The site on this universal stress protein from a Saprospiraceae bacterium poses a mixed chemical problem. Its strands offer backbone groups that need hydrogen-bond partners, while its side chains set hydrophobic patches among charges. A binder must cover the former without stranding the latter.

The target sequence was: MIHFNKILCPYDLSDYAEEAIKYAVKLSDKNTEIVLLNVIQLPYIIDPNGFTYYDLKVDELKNDFEKAMTEKVENLKVKFPNHNFSYSIEVGSNPADVVLNYQKKENFELIVIGSHGRKGISRLLMGSVAESIMRDADCPVLIIKSK

The starting binder, a 70-residue minibinder, was: DSEVEFEEVDENDPEFAELLKELKKEAKEIAEKLGDVEIAPLFKKDKDGNVLMVVIDENGELHPFVLKKQ

Co-folded model of the target and the binder:
Amino acid sequence: MIHFNKILCPYDLSDYAEEAIKYAVKLSDKNTEIVLLNVIQLPYIIDPNGFTYYDLKVDELKNDFEKAMTEKVENLKVKFPNHNFSYSIEVGSNPADVVLNYQKKENFELIVIGSHGRKGISRLLMGSVAESIMRDADCPVLIIKSK
Amino acid sequence: DSEVEFEEVDENDPEFAELLKELKKEAKEIAEKLGDVEIAPLFKKDKDGNVLMVVIDENGELHPFVLKKQ
């Protein structure tokens, strides 16, 4: 029987991400860590001195997302008391690269992500982030479509 | 959003046979845990950058596909 020690769920607060969590729960037990990864995507803005304004905004924005993600994880623990949830917040300009680097760094065994529907057995509609993750992940990727 | 089209692969193709066997086993075990006949596709990259996909149809049969690197 397959068992995952660590499952990564990229989480952007969308209905797609919510659906993916439901599947991750079904694939997990009390010995599985489910990590919700929120990626703060900031455009790069370079001033004439080579500094970027986003460094200051990142701290403030990160504090706001910390509060939201804490509440989300606490709600999940109530809804699924026999499962282990945590979150991480990472910053980067390319969300797919952030997810891929985090998966490798933390040795996740499965990525479960939500994306668009399917036009046939072999033809998929994907967002650019999900497609990039599917193409480059070092672990299996399960893509959950939402209707 | 974009459409991604995978090509059917012969499951005995020696280029993909070992990884595909592993991926099909994983897909079957995932489907058993999910309890769905039609599961979401499962993807895994090979050593050459090709992406293998396995889909389980309504009859429980596995269909392997590949997205070749261009």

All structures were modelled, and every effect on binding reported here came from a computed interface score rather than an experiment. Each design was built on the running best and compared with it. Swapped residues are always the binder's, and the partners listed for them are the target's.

Design 1 introduced V51A+F65M. Val51, in the third strand, had touched the target's Met134 and Arg135, and Phe65, in the fourth, Ile121 and Ser122. Predicted binding was reduced. Ala51 only grazed Met134 and Met65 kept just Ile121, suggesting thinner cover of the hydrophobic surface.

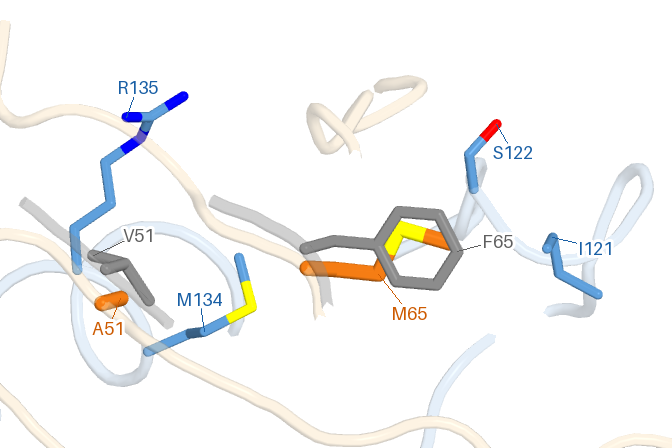
F65M+V51A beside target Ile121, Ser122, Met134 and Arg135, with old side chains gray, new ones orange and target residues blue. The close-ups each come from a single predicted structure, whose polar contacts are dashed; the description keeps to bonds found in a majority of the models.

Design 2 made E26W+I30W in the helix, where Glu26 had rested on the target's Ile2, and Ile30 on Phe4 and Leu27. It was inferior by the score. Trp26 added Phe4 and Pro140, and Trp30 added Leu110, but binder Lys33 lost its hydrogen bond to the Ile2 backbone. The bulky rings may have disturbed the seating of the helix.

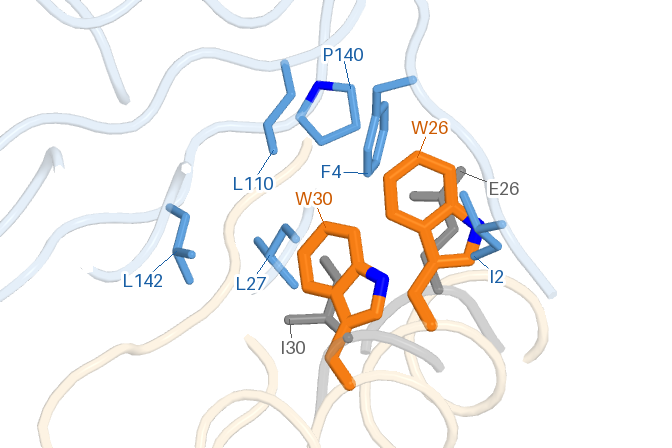
E26W+I30W with target Ile2, Phe4, Leu27, Leu110, Pro140 and Leu142.

In design 3, I30Y+F65V replaced the residues lying against the target's Phe4 and Leu27 and against Ile121 and Ser122, respectively. Predicted binding was greatly reduced. No reliable complex emerged, so crowding at position 30 and lost coverage at 65 remained conjectures.

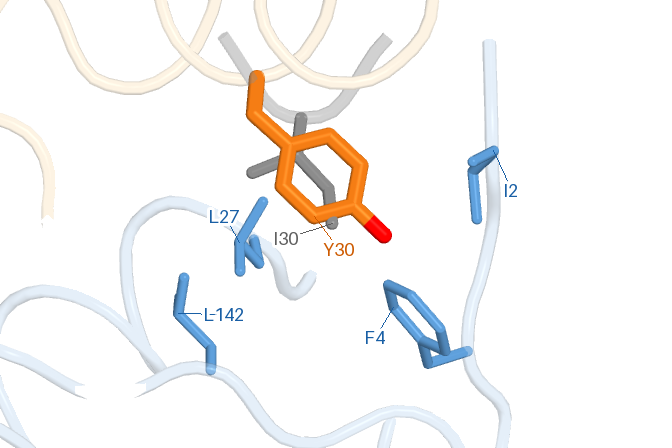
I30Y with target Ile2, Phe4, Leu27 and Leu142.

Design 4 combined F6W+V51D. Phe6, in the first strand, had paired its backbone with the target's Ser122 and touched Met134, which Val51 also contacted along with Arg135. The result was far inferior by the score. Its binding mode was uncertain, but a larger ring or a charge beside Met134 could have been responsible.

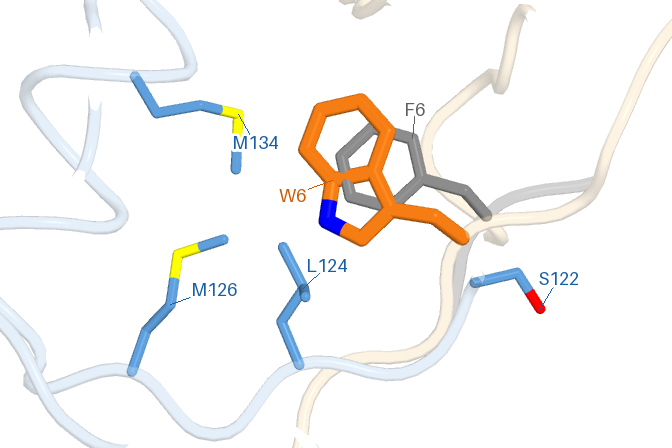
F6W, laid onto the earlier design's pose, with target Ser122, Leu124, Met126 and Met134.

Design 5 carried D1K+L34V. The terminal Asp1 had hydrogen-bonded to the target's His116, and helical Leu34 had lain against Tyr23, Lys26 and Leu27. This pair reduced predicted binding. Lys1 still touched His116 but without the bond, and Val34 kept the same partners. Valine's shorter reach and poorer fit to helices may have contributed.

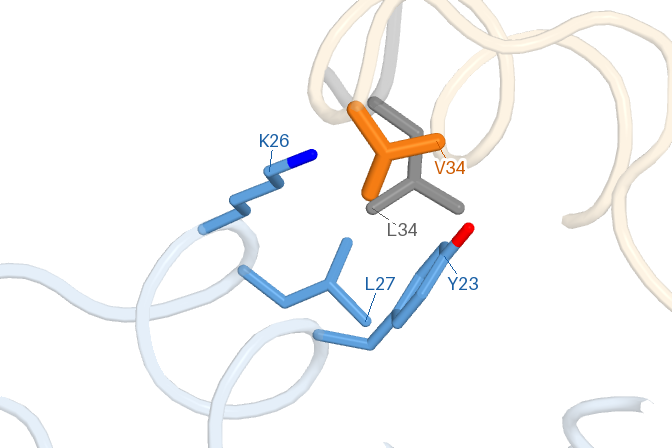
L34V with target Tyr23, Lys26 and Leu27.

In design 6, V4S+F43Y altered two strands. Val4 had paired with the target's Leu124 and touched Met126 and Glu131, while Phe43 had paired with Val141 amid Leu124, Met134 and Ile143. Predicted binding was sharply reduced. The binder could not be placed reliably, perhaps because both swaps brought hydroxyl groups into largely hydrophobic surroundings.

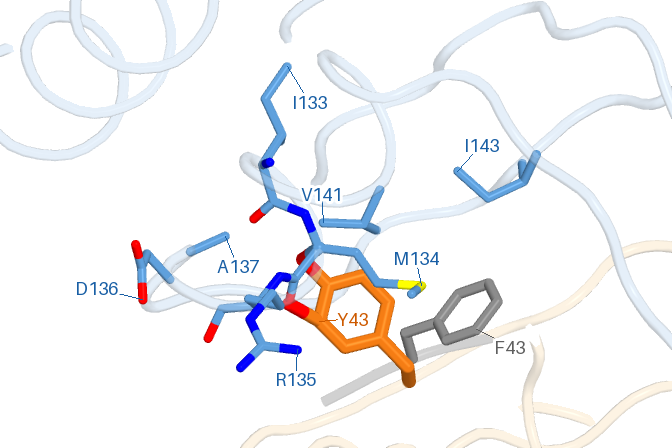
F43Y with target Ile133, Met134, Arg135, Asp136, Ala137, Val141 and Ile143.

Design 7 made the single swap L67P in the fourth strand, where leucine had covered the target's Met134 and Arg135. It proved far inferior by the score. Pro67 only brushed Arg135, and binder Phe6 and Phe43 lost packing against Met134 and Val141, respectively. Proline lacks a backbone NH and probably distorted the strand.

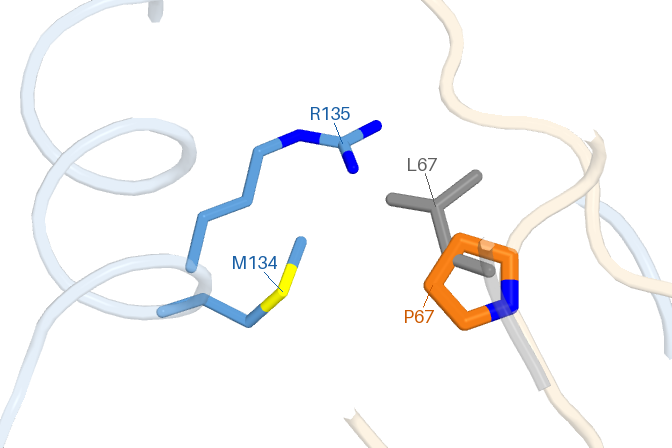
L67P with target Met134 and Arg135.

Design 8 introduced P41L in the second strand. Pro41 had touched the target's Leu124 and formed a backbone hydrogen bond with Ile143. Predicted binding was improved, and this became the running best. Leu41 kept both interactions and also packed against Ile143. Leucine probably filled the hydrophobic space better while supplying a backbone NH suited to strand pairing.

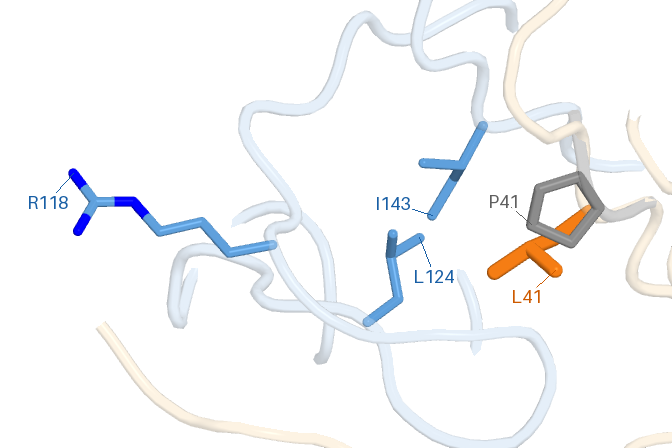
P41L with target Arg118, Leu124 and Ile143.

Design 9 added L34T+E38Y. Leu34 had been packing against the target's Tyr23, Leu27, Leu142 and Ile144, while the loop residue Glu38 had made a salt bridge and backbone pairing with Lys145. Predicted binding was strongly reduced. Thr34 no longer reached Leu142 or Ile144, and Tyr38 merely skimmed Arg118 and Lys145. Both hydrophobic contact and charge pairing appeared to suffer.

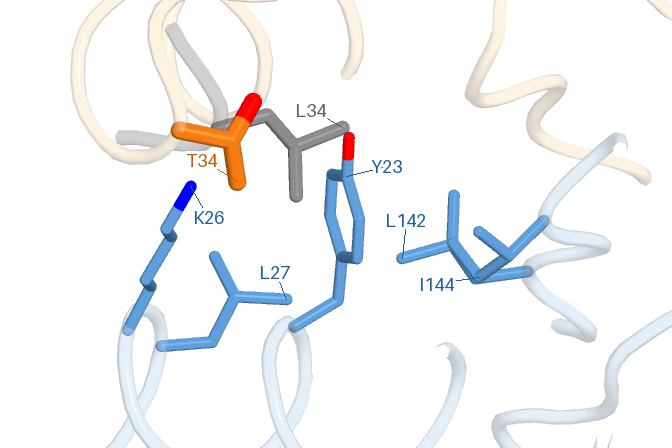
L34T with target Tyr23, Lys26, Leu27, Leu142 and Ile144.

In design 10, E3S removed a first-strand glutamate that had formed a salt bridge with the target's Arg123. Predicted binding was essentially unchanged, and the swap was not kept. Ser3 found no lasting partner, suggesting that the bridge had contributed little net benefit.

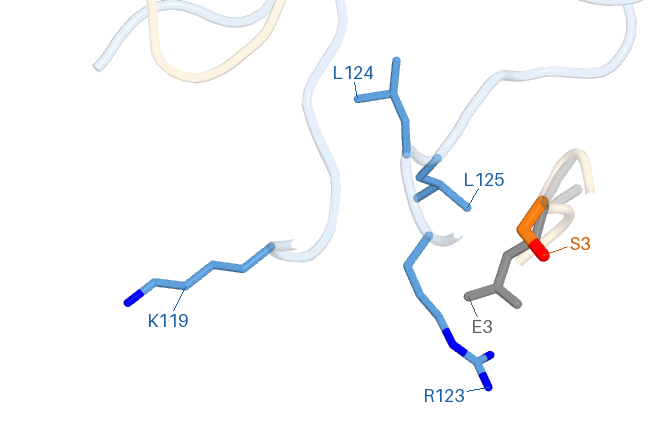
E3S with target Lys119, Arg123, Leu124 and Leu125.

Design 11 paired D1S+L23M. Asp1 had bonded to the target's His116 and touched Leu125, whereas helical Leu23 had no persistent partner. It was superior by the score and became the running best. Ser1 lightly touched Met126 and Gly127, and Met23 stayed clear of the target. Binder Lys44 and Val51 gained packing on Pro140 and Met134, respectively, but the contacts did not clearly explain the improvement.

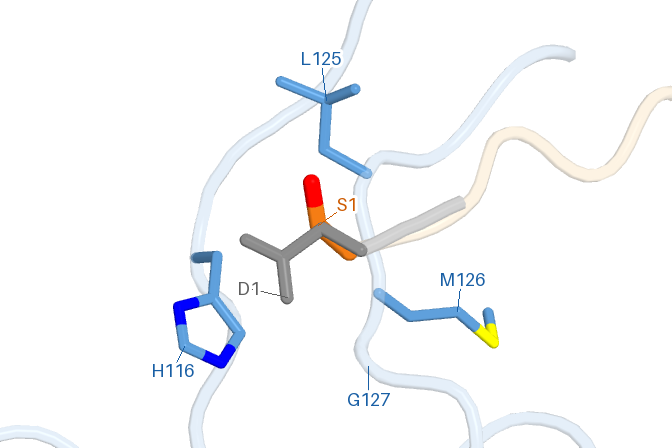
D1S with target His116, Leu125, Met126 and Gly127.

Design 12 made L34R+E38W. Leu34 had sat against the target's Tyr23, Leu27 and Ile144, and Glu38 had formed salt bridges with Arg118 and Lys145. Predicted binding was much reduced. No dependable arrangement was found. A positive charge on the hydrophobic patch, or a bulky ring among the basic residues, may have been incompatible with the site.

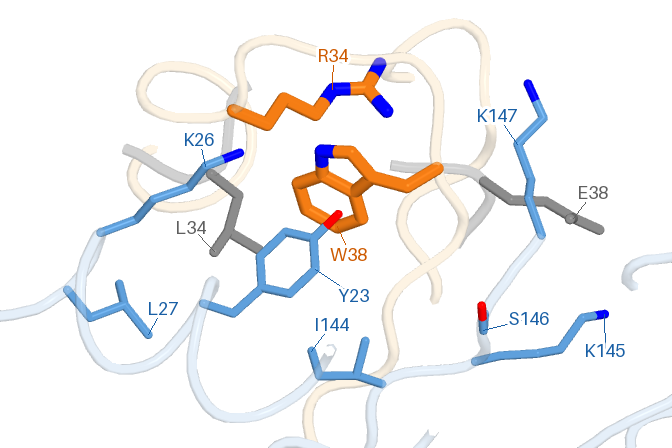
L34R+E38W with target Tyr23, Lys26, Leu27, Ile144, Lys145, Ser146 and Lys147.

Design 13 combined S1Y+E29M+V37E+V51Y. Ser1 had grazed the target's Met126 and Gly127, and helical Glu29 had touched Met1 and bonded to the Ile2 backbone. Val37, in a loop, had contacted Tyr23 and Ile144, and Val51 Met134 and Arg135. The combination was far inferior by the score. Tyr1 and Tyr51 gained hydrogen bonds, but Met29 lost its own, Glu37 left both former partners, and Tyr51 left Met134. Binder Glu38 also lost its backbone pairing with Lys145. These losses presumably outweighed the gains.

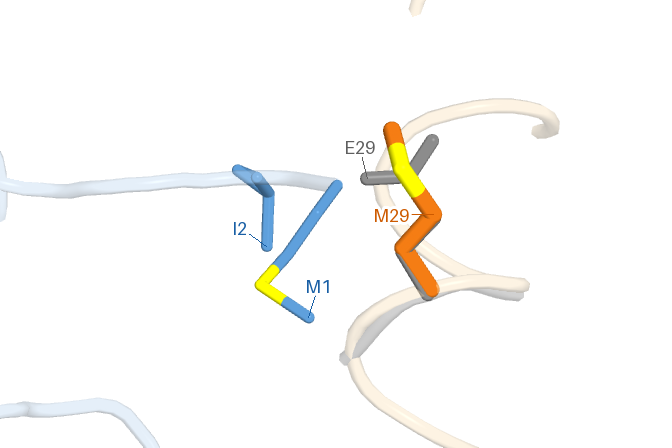
E29M with target Met1 and Ile2.

In design 14, E29D+A40L changed the glutamate that met the target's Met1 and Ile2 and a second-strand alanine that touched Ile144. Reduced predicted binding followed. Asp29 made no stable contact, probably being too short, while Leu40 touched Leu142 instead of Ile144. Binder Phe6 also lost its backbone bond to Ser122.

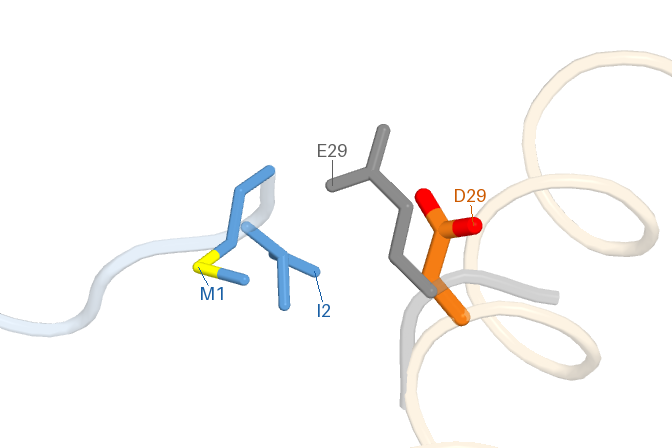
E29D with target Met1 and Ile2.

Design 15 carried I30R+V37F+E38D+A40P. Ile30 had contacted the target's Ile2, Leu27 and Leu142, Val37 Tyr23 and Ile144, Glu38 Arg118, Lys145 and Lys147, and Ala40 Ile144. Predicted binding was severely reduced. The model gave no trustworthy complex. A buried arginine and a proline within a strand were plausible causes, though neither was isolated.

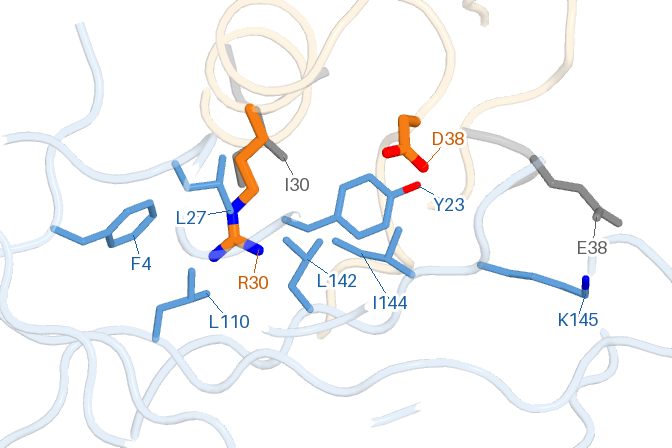
I30R+E38D, laid onto the earlier design's pose, with target Phe4, Tyr23, Leu27, Leu110, Leu142, Ile144 and Lys145.

Design 16 introduced D36E+I39T+K45E+M53F. Asp36, in a loop, had touched the target's Lys147. In the second strand, Ile39 had touched Arg118 and paired with Lys145, and Lys45 had engaged Asp136 and Asp138. Met53, in the third, had grazed Ile121 and Leu124. The score rated it inferior. Glu36 gained a salt bridge to Lys147, Thr39 exchanged Arg118 for Leu124, and Phe53 had no steady partner. Glu45 put a negative charge beside Asp136, making repulsion one likely cost.

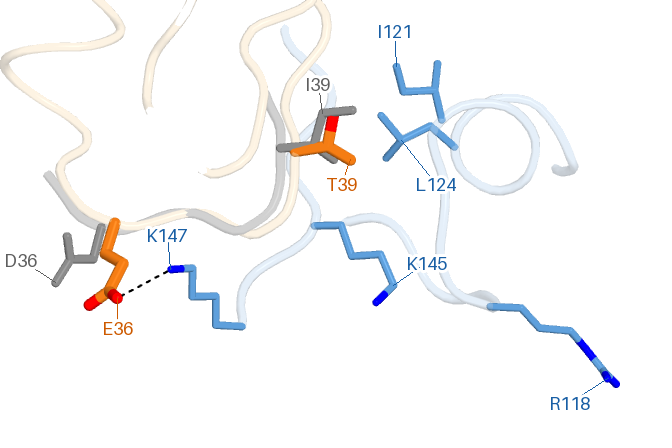
D36E+I39T with target Arg118, Ile121, Leu124, Lys145 and Lys147.

Design 17 made S2V in the first strand, where serine had hydrogen-bonded to the target's Glu131 and the Met126 backbone. Predicted binding stayed about the same, so the running best stood. Val2 retained the backbone pairing with Met126 and touched Ser128, apparently trading polar contacts for packing of similar worth.

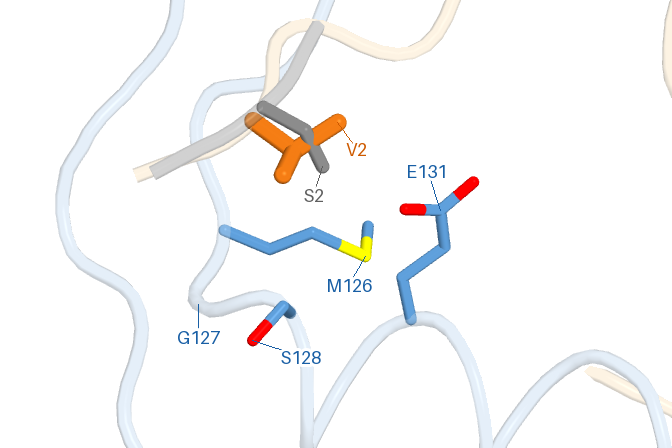
S2V with target Met126, Gly127, Ser128 and Glu131.

Design 18 combined S2V+E38D+I39L+V55A. Ser2 had bonded to the target's Met126 and Glu131, and Glu38 to Arg118 and Lys145. Ile39 had touched Arg118, and third-strand Val55 Ile121. Predicted binding was improved, and all four swaps were kept. Val2 packed against Met126 and Glu131, Asp38 gave up the salt bridges and bonded to the Lys147 backbone, and Ala55 only grazed Ile121. Leu39 kept its backbone pairing with Lys145 and packed against both that residue and Arg118. Because S2V alone had been neutral, the gain probably involved the other swaps, though none could be credited individually.

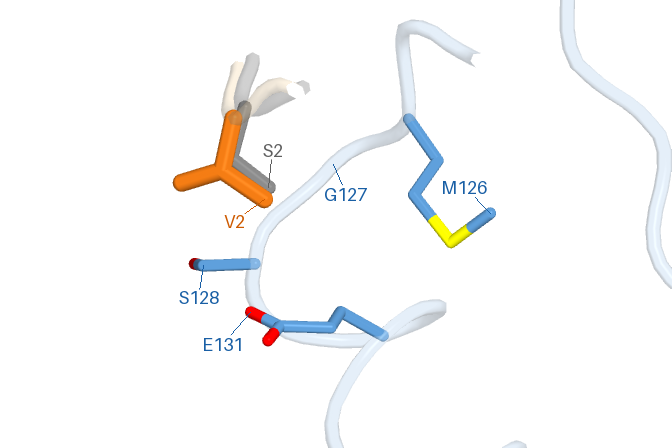
S2V with target Met126, Gly127, Ser128 and Glu131.

Design 18 was the best overall, carrying D1S+S2V+L23M+E38D+I39L+P41L+V55A. Its modelled interface was confident, and it was far superior to the start by the score.

Its sequence was: SVEVEFEEVDENDPEFAELLKEMKKEAKEIAEKLGDVDLALLFKKDKDGNVLMVAIDENGELHPFVLKKQ

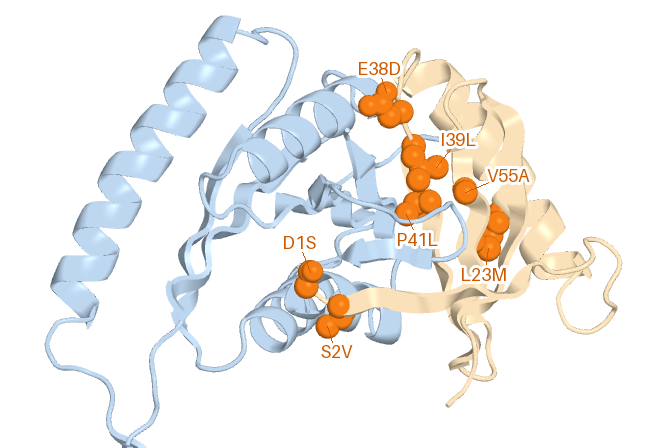
The whole final complex, with the target pale blue, the binder pale orange and side chains differing from the start as orange spheres.

The predictions favored a binder that paired with the target's backbone along two stretches: binder positions 2, 4 and 6 with Met126, Leu124 and Ser122, and positions 39, 41 and 43 with Lys145, Ile143 and Val141. Hydrophobic side chains suited these strands, with leucine at 41 the one isolated gain. The binder's Val4, Phe6, Phe43, Val51, Phe65 and Leu67 appeared worth keeping, as did aliphatic Ile30 and Leu34 against the target's Leu27, although most were tested only in combination.

Among polar residues, the predictions favored a glutamate at 29 long enough to reach the target's Ile2 backbone, an acidic residue at 38 near its basic C-terminus, and lysine at 45 facing Asp136 and Asp138. Binder positions 2 and 3 were more tolerant. The changes to avoid, by the same predictions, were proline in place of Leu67, bulky rings at 30 or 38, and charges or hydroxyl groups on the hydrophobic patches.